# Designing a minibinder against a Fusobacterium helix-turn-helix protein

The target is a helix-turn-helix type 11 domain-containing protein from Fusobacterium, possibly represented here by a single domain. Its binding site consists of an exposed β-strand and the helices on either side.

Target sequence: MLYEDFINSNIALNLKKKFRNNFFSGWGKGNNINEARHNAEKSYIKNKETNTEVIYLVSNNSETILSEINAKKKKNIEIIEKLKKLNITKQNSEKLIELFKNQEKVSCANLANYLNISERTANRLLLKLEENNLAISNLIKINRGRPKKIYTFSF

Starting binder: MREPKFETIYDRGELFRFFIEITEDDRGVTIRFSVFSGPPSPAFRRVRRFLRRELRRFRRRVARRLRRR

Backbone model:
């Protein structure tokens, strides 16, 4: 009863939605803290090694899905279609999505290095993303000189 | 009387562990929320606060269901 209530609670999904960038998680259930911890470690390793959008609740004899990623797959398809309209290749679109998933804040230099392109080309791409409401820029103060411009996805 | 015990792990460059114990007795549903982590950080505090809030919502929902039985 409480187990089913917990599965249906969407706590793991809500946490993923709130803090969606750059984290992995695992959930374990047990009859004592040692079992719960061991099973949580199994779930965490599964999430981290597969880089999956699915979060499992692991118990001694079963795995149960706590977070479903179907809506995210559909959103990624929509993002790729928008990027295609901006003349961005499917390969580069997938790399962009992955970069912003793994890094909450992306600089022009980060993007240039990740895509193996010039910083001028990367800057043009980031400006195009911002113009189309696919990214948001922010200025970060640094101790020596002009503020540094960083970008996050707005998906 | 078997009471479910849960643990969750989050990795944002630093591993955070939260232990959750849910107890049902004649007075209702109690949630014990314990935290194991390294030095506290703003990111850790935000996650802890959010999860604690979600667990309060969960506790209220379960309590409401049990009263209808």
């Amino acid at each position: 009863m409480l187990y089913e209530d917990f599965i249906n609670s969407n706590i793991a999904l809500n946490l993923k939605k709130k803090f969606r960038n750059n984290f992995f998680s695992g959930w374990g259930k047990g009859n004592n803290i040692n079992e719960a911890r061991h099973n949580a470690e199994k779930s965490y390793i599964k999430n981290k090694e597969t880089n999956t959008e699915v979060i499992y609740l692991v118990s001694n004899n079963s795995e149960t899905i706590l977070s479903e990623i179907n809506a995210k797959k559909k959103k990624n398809i929509e993002i790729i279609e928008k990027l295609k309209k901006l003349n961005i290749t499917k390969q580069n679109s997938e790399k962009l999505i992955e970069l912003f998933k793994n890094q909450e804040k992306v600089s022009c230099a980060n993007l240039a290095n990740y895509l193996n392109i010039s910083e001028r080309t990367a800057n043009r791409l980031l400006l195009k993303l911002e113009e189309n409401n696919l990214a948001i820029s922010n200025l970060i103060k640094i101790n020596r000189g002009r503020p540094k411009k960083i970008y996050t996805f707005s998906f | 009387m078997r009471e479910p015990k849960f643990e969750t792990i989050y990795d944002r460059g630093e591993l955070f562990r939260f232990f959750i114990e849910i107890t049902e007795d004649d007075r209702g549903v109690t949630i014990r929320f314990s935290v194991f982590s390294g030095p506290p950080s703003p990111a850790f505090r935000r996650v802890r606060r959010f999860l604690r809030r979600e667990l309060r919502r969960f506790r209220r929902r379960v309590a409401r269901r049990l009263r209808r039985r």

The 69-residue binder lays its first strand along target F24 to G30, while its helix rests on the target's N-terminal helices. All structures and binding effects described here are computed, and none is measured. Each step mutates the baseline, the best design so far.

## Step 1: R12→L + I22→V + R46→Y

Binder R12, in a loop, grazes target F19, N21 and N22. Strand residue I22 packs against target L2, and helix residue R46 against target F19.

This variant is predicted to be less able to bind the target. It yields no reliable pose, so contacts cannot explain the loss. The baseline stays.

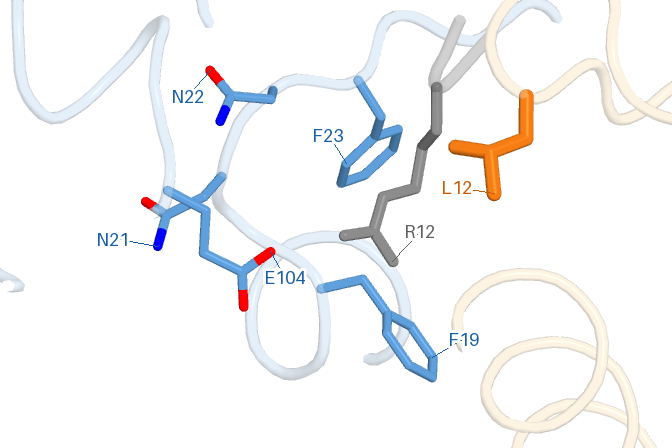
R12→L overlaid on the earlier pose near target F19, N21 and N22, with the old side chain gray, the new one orange and target residues blue. Throughout, dashed lines are the polar contacts of just the one model drawn; the discussion ignores those that don't recur across predictions.

## Step 2: P4→F + K5→S + E7→V

In the binder's first strand, P4 touches target L2, while K5 and E7 make backbone hydrogen bonds with target G30 and G28. E7 also forms a salt bridge with target R37.

Predicted binding is enhanced, and this variant becomes the baseline. The strand slips by one residue: binder F4 now pairs with G30 and packs on target N31 and N32, while binder F6 pairs with G28. V7 lies on target W27, and S5 makes little contact. Removing proline may ease strand pairing, but no mutation is tested alone.

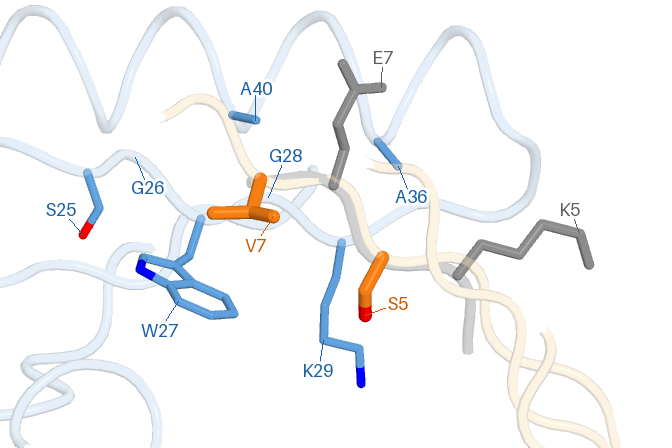
E7→V and K5→S beside target W27, G28, K29 and A36.

## Step 3: V7→Y + L55→A + V62→S

Binder V7 rests on target W27. In the binder's helix, L55 brushes target I11, and V62 meets target L2 and D5.

With these swapped in, the binder is expected to end up much weaker, and they are dropped. No dependable pose emerges. Crowding at W27 and lost hydrophobic bulk in the helix are both possible causes.

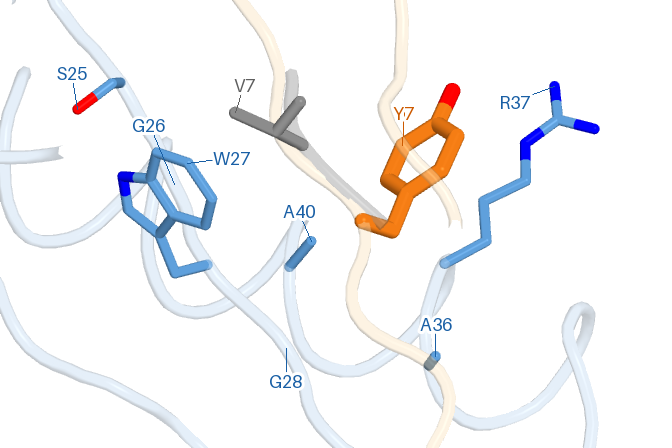
V7→Y near target G26, W27 and G28.

## Step 4: Y10→R

Binder Y10 pairs with the backbone of target F24 and packs against N22, F24 and Y44.

After this mutation, the modelled binder holds the target more loosely, so Y10 stays. Arginine keeps the backbone bond and the Y44 contact but loses the other packing. It also brings a positive charge near target K48, which probably repels it.

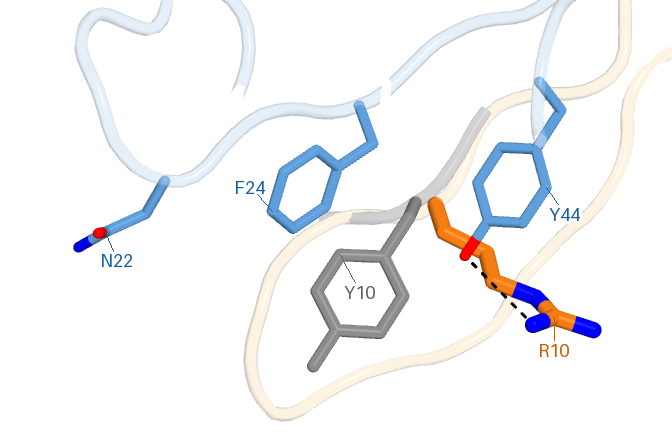
Y10→R among target N22, F24 and Y44.

## Step 5: T8→I + D11→Y + L15→V

Binder T8 pairs with target G26, hydrogen-bonds to E41 and touches Y44. D11 lies against target F23, and L15, in the second strand, against target Y44.

Computed affinity moves upward, and all three mutations enter the baseline. I8 keeps the backbone pairing and packs on target A40, E41 and Y44. Y11 covers target F19 as well as F23, while V15 withdraws from Y44. Better nonpolar coverage plausibly outweighs the polar bonds lost at E41, including a salt bridge from binder R17.

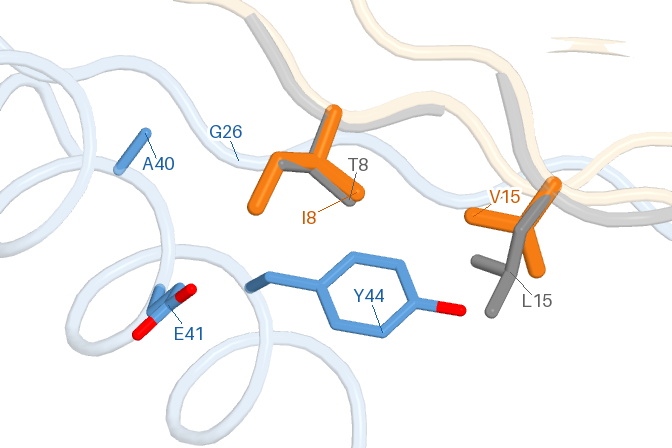
T8→I and L15→V near target G26, A40, E41 and Y44.

## Step 6: F4→E

Binder F4 pairs with target G30 and lies against the loop residues N31 and N32.

As far as predicted binding goes, the mutation is neutral, and F4 is retained. Glutamate preserves the pairing and adds hydrogen bonds to the backbone of target N32 and I33. These may compensate for the lost ring.

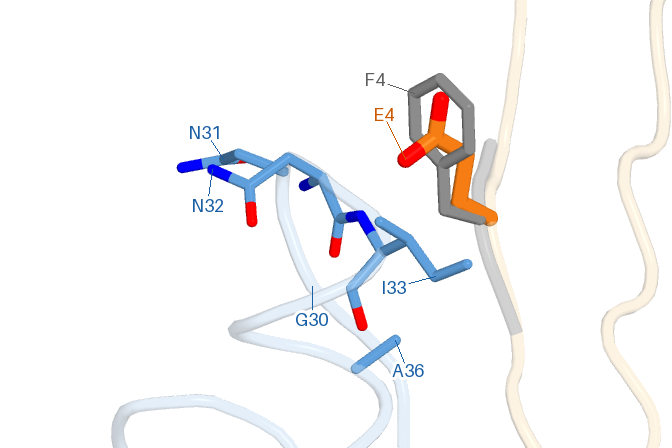
F4→E beside target G30, N31, N32 and I33.

## Step 7: I9→V + Y11→L + E54→L

Binder I9 and Y11 share target F23, and Y11 also reaches target F19. Helix residue E54 touches target I11 and hydrogen-bonds to N14.

The variant is thought to be about as able to bind as the baseline, which stands. V9 and L11 keep the same partners, and L54 exchanges the hydrogen bond for packing on target L15. Smaller hydrophobic residues appear adequate at 9 and 11 in this combination.

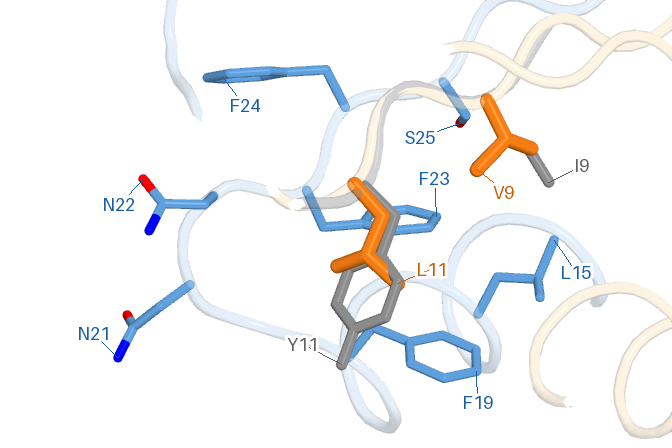
Y11→L and I9→V near target F19 and F23.

## Step 8: F6→Q + R46→Y + E54→T

Binder F6 pairs with target G28 and packs on A36, R37 and A40. R46 only skims target F19, while E54 contacts target I11 and N14.

Modelled binding is greatly diminished, and the set is discarded. Q6 keeps the same neighbors, but a polar amide probably suits the alanine surface poorly. T54 trades I11 and N14 for target F6, and Y46 spreads over target L15, K18 and F19. The damage cannot be assigned to one mutation.

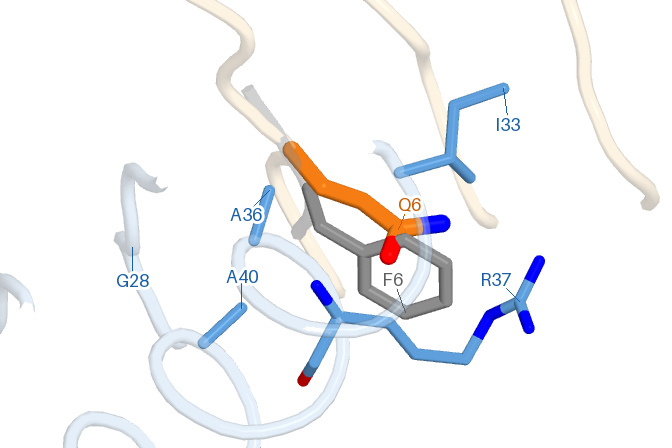
F6→Q against target G28, A36, R37 and A40.

## Step 9: F6→M + Y11→I + V47→W

Binder F6 sits on target A36, R37 and A40. Y11 spans target F19 and F23, and helix residue V47 also touches that F19.

The result is predicted to be a far weaker binder, leaving the baseline in place. M6 keeps its partners, but I11 loses target F23. W47 reaches target K18 as binder F50 loses it, suggesting crowding. Both replacements of binder F6 accompany large losses, which hints that its ring matters, though neither is isolated.

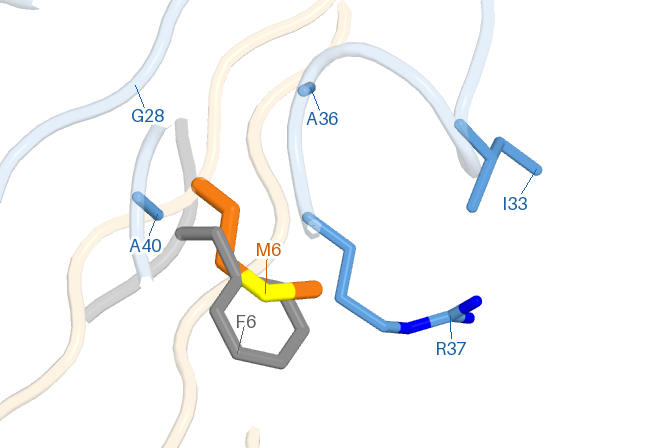
F6→M against target G28, A36, R37 and A40.

## Step 10: Y10→D + R61→L + R65→Y

Binder Y10 packs on target N22, F24 and Y44. In the helix, R61 lies at the fringe of target N8 and S9, and R65 forms a salt bridge with target D5.

The variant is expected to hold on about as tightly as the baseline and is not adopted. D10 hydrogen-bonds to Y44 and forms a salt bridge with target K48, consistent with the repulsion inferred for arginine. L61 has no steady partner, and Y65 gives up D5 for target Y3. Gains and losses may cancel.

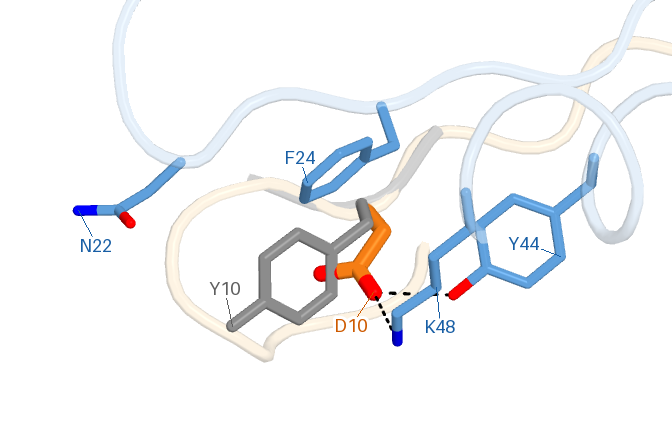
Y10→D among target F24, Y44 and K48.

## Step 11: I22→E + F50→W + R61→K

Binder I22 touches target L2, F50 lies across target N14, L15, K18 and F19, and R61 is peripheral.

Predicted affinity hardly moves, and the baseline is kept. E22 swaps L2 for a salt bridge with target K29, W50 retains only K18 and F19, and K61 makes no lasting contact. The new charge pair may offset the reduced packing.

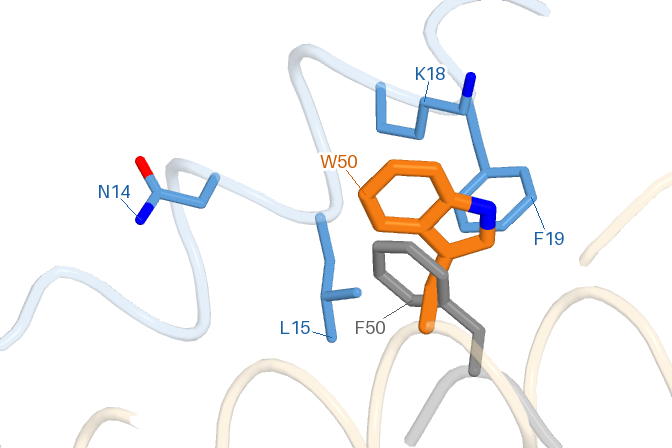
F50→W beside target N14, L15, K18 and F19.

## Step 12: F4→P + V7→P + I8→P

Binder F4 and I8 pair with the backbone of target G30 and G26, while V7 covers target W27.

For computed binding, the combination is severely detrimental and is set aside. Pairing with G30 disappears, as does the bond from binder F6 to G28. P8 still bonds to G26 but loses target Y44. Proline has no backbone NH and fits β-strands poorly, which likely explains the disruption.

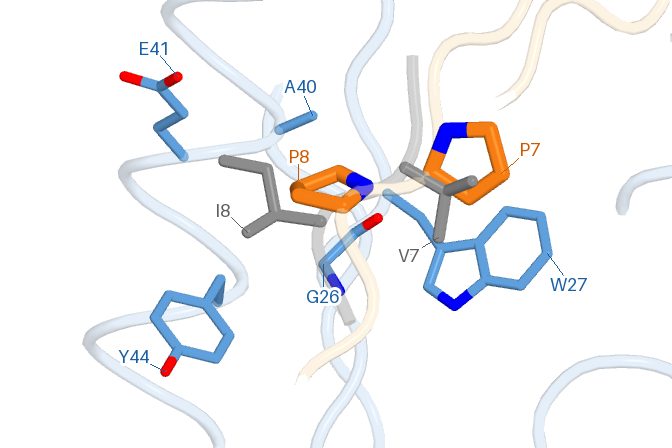
I8→P and V7→P near target G26, W27, A40 and Y44.

## Step 13: S5→Y

Binder S5 makes only glancing contact with target G28, K29 and A36.

Tyrosine is predicted to leave the binder better able to bind, and it joins the baseline. The ring packs on target F6, K29 and L57, and binder I22 also gains contact with target F6. Y5 apparently refills the patch that the binder's own F6 vacated when the strand slipped in step 2.

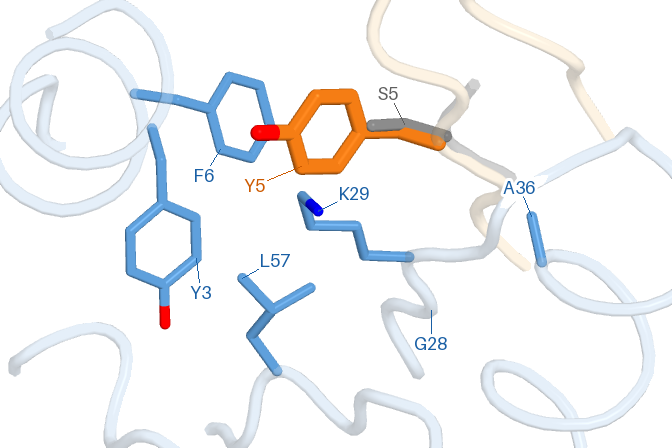
S5→Y among target F6, K29 and L57.

## Step 14: R17→S + S34→E + F36→E

Binder R17 and S34 have no steady target partners. F36, in the third strand, packs on target I33 and R37.

Modelled binding is essentially unaffected, so the baseline stands. S17 and E34 likewise make no stable contact, while E36 forms a salt bridge with R37. That attraction may replace the lost aromatic packing.

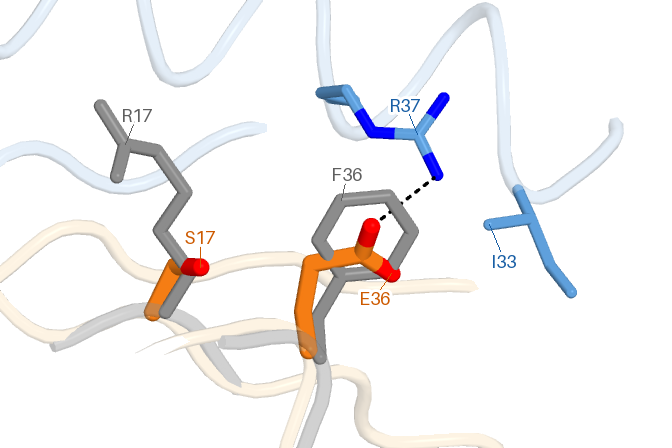
F36→E and R17→S near target I33 and R37.

## Step 15: L51→Y

Binder L51, in the helix, packs on target L15.

With tyrosine in its place, the design is expected to be a weaker binder, and L51 stays. Y51 reaches target I11 and W27 as well as L15. However, binder E3 loses target Y3 and binder I22 loses target F6, so the larger ring may push other parts of the interface apart.

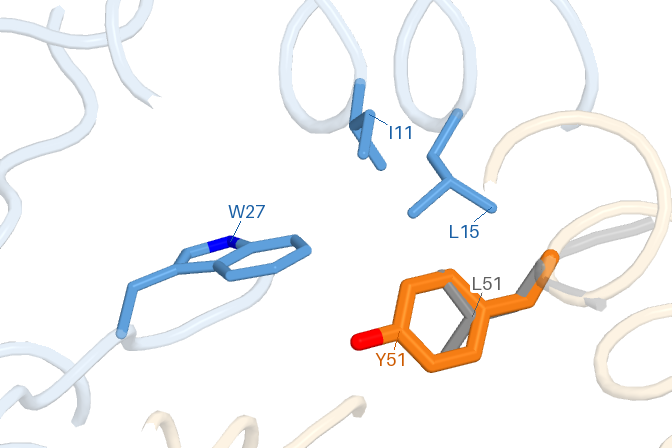
L51→Y among target I11, L15 and W27.

## Step 16: M1→W + Y11→L + E24→I

Binder M1 and E24 both touch target L2, while Y11 covers target F19 and F23.

After these mutations, the predicted hold is looser than the baseline's, and they are not kept. W1 scarcely reaches L2, although L11 and I24 keep their partners. The binder again loses the E3 contact with target Y3 and the I22 contact with target F6. Since Y11→L is tolerated in step 7, suspicion falls on the other two mutations, without proof.

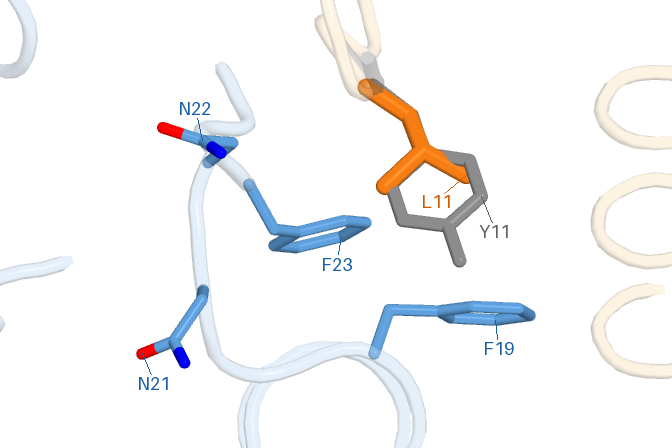
Y11→L near target F19 and F23.

## The resulting design

The best design is the one from step 13. It differs from the start by P4→F + K5→Y + E7→V + T8→I + D11→Y + L15→V, and it is predicted to bind far better, with a confidently modelled interface.

Final binder: MREFYFVIIYYRGEVFRFFIEITEDDRGVTIRFSVFSGPPSPAFRRVRRFLRRELRRFRRRVARRLRRR

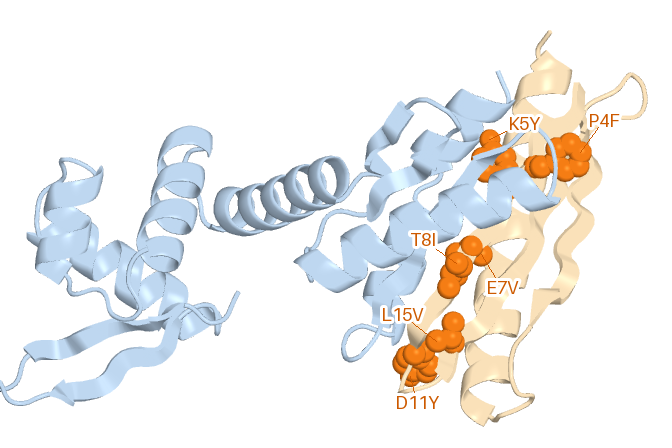
The final complex, with the target pale blue, the binder pale orange and side chains that differ from the start as orange spheres.

## What the target wants from a binder

The predictions favor a binder strand whose positions 4, 6, 8 and 10 pair with the backbone of target G30, G28, G26 and F24. On one face, they favor phenylalanine at 6 and isoleucine at 8 against the target helix bearing A36, A40 and Y44. On the other, they favor tyrosine at 5 against target F6 and L57, valine at 7 on W27, and hydrophobic residues at 9 and 11 over F23. Of these choices, only Y5 is supported by a mutation made alone.

The binder's helix covers the target's N-terminal helices with F50, L51, F58 and V62, and leucine is preferred to tyrosine at 51. Glutamate appears acceptable at position 4 and, in combination with other changes, acidic residues are tolerated at 10, 22 and 36, facing target K48, K29 and R37.

The models argue against prolines in the pairing strand and a positive charge at 10 near target K48. More tentatively, they disfavor replacing the ring at 6 or adding bulk at 7 and 47.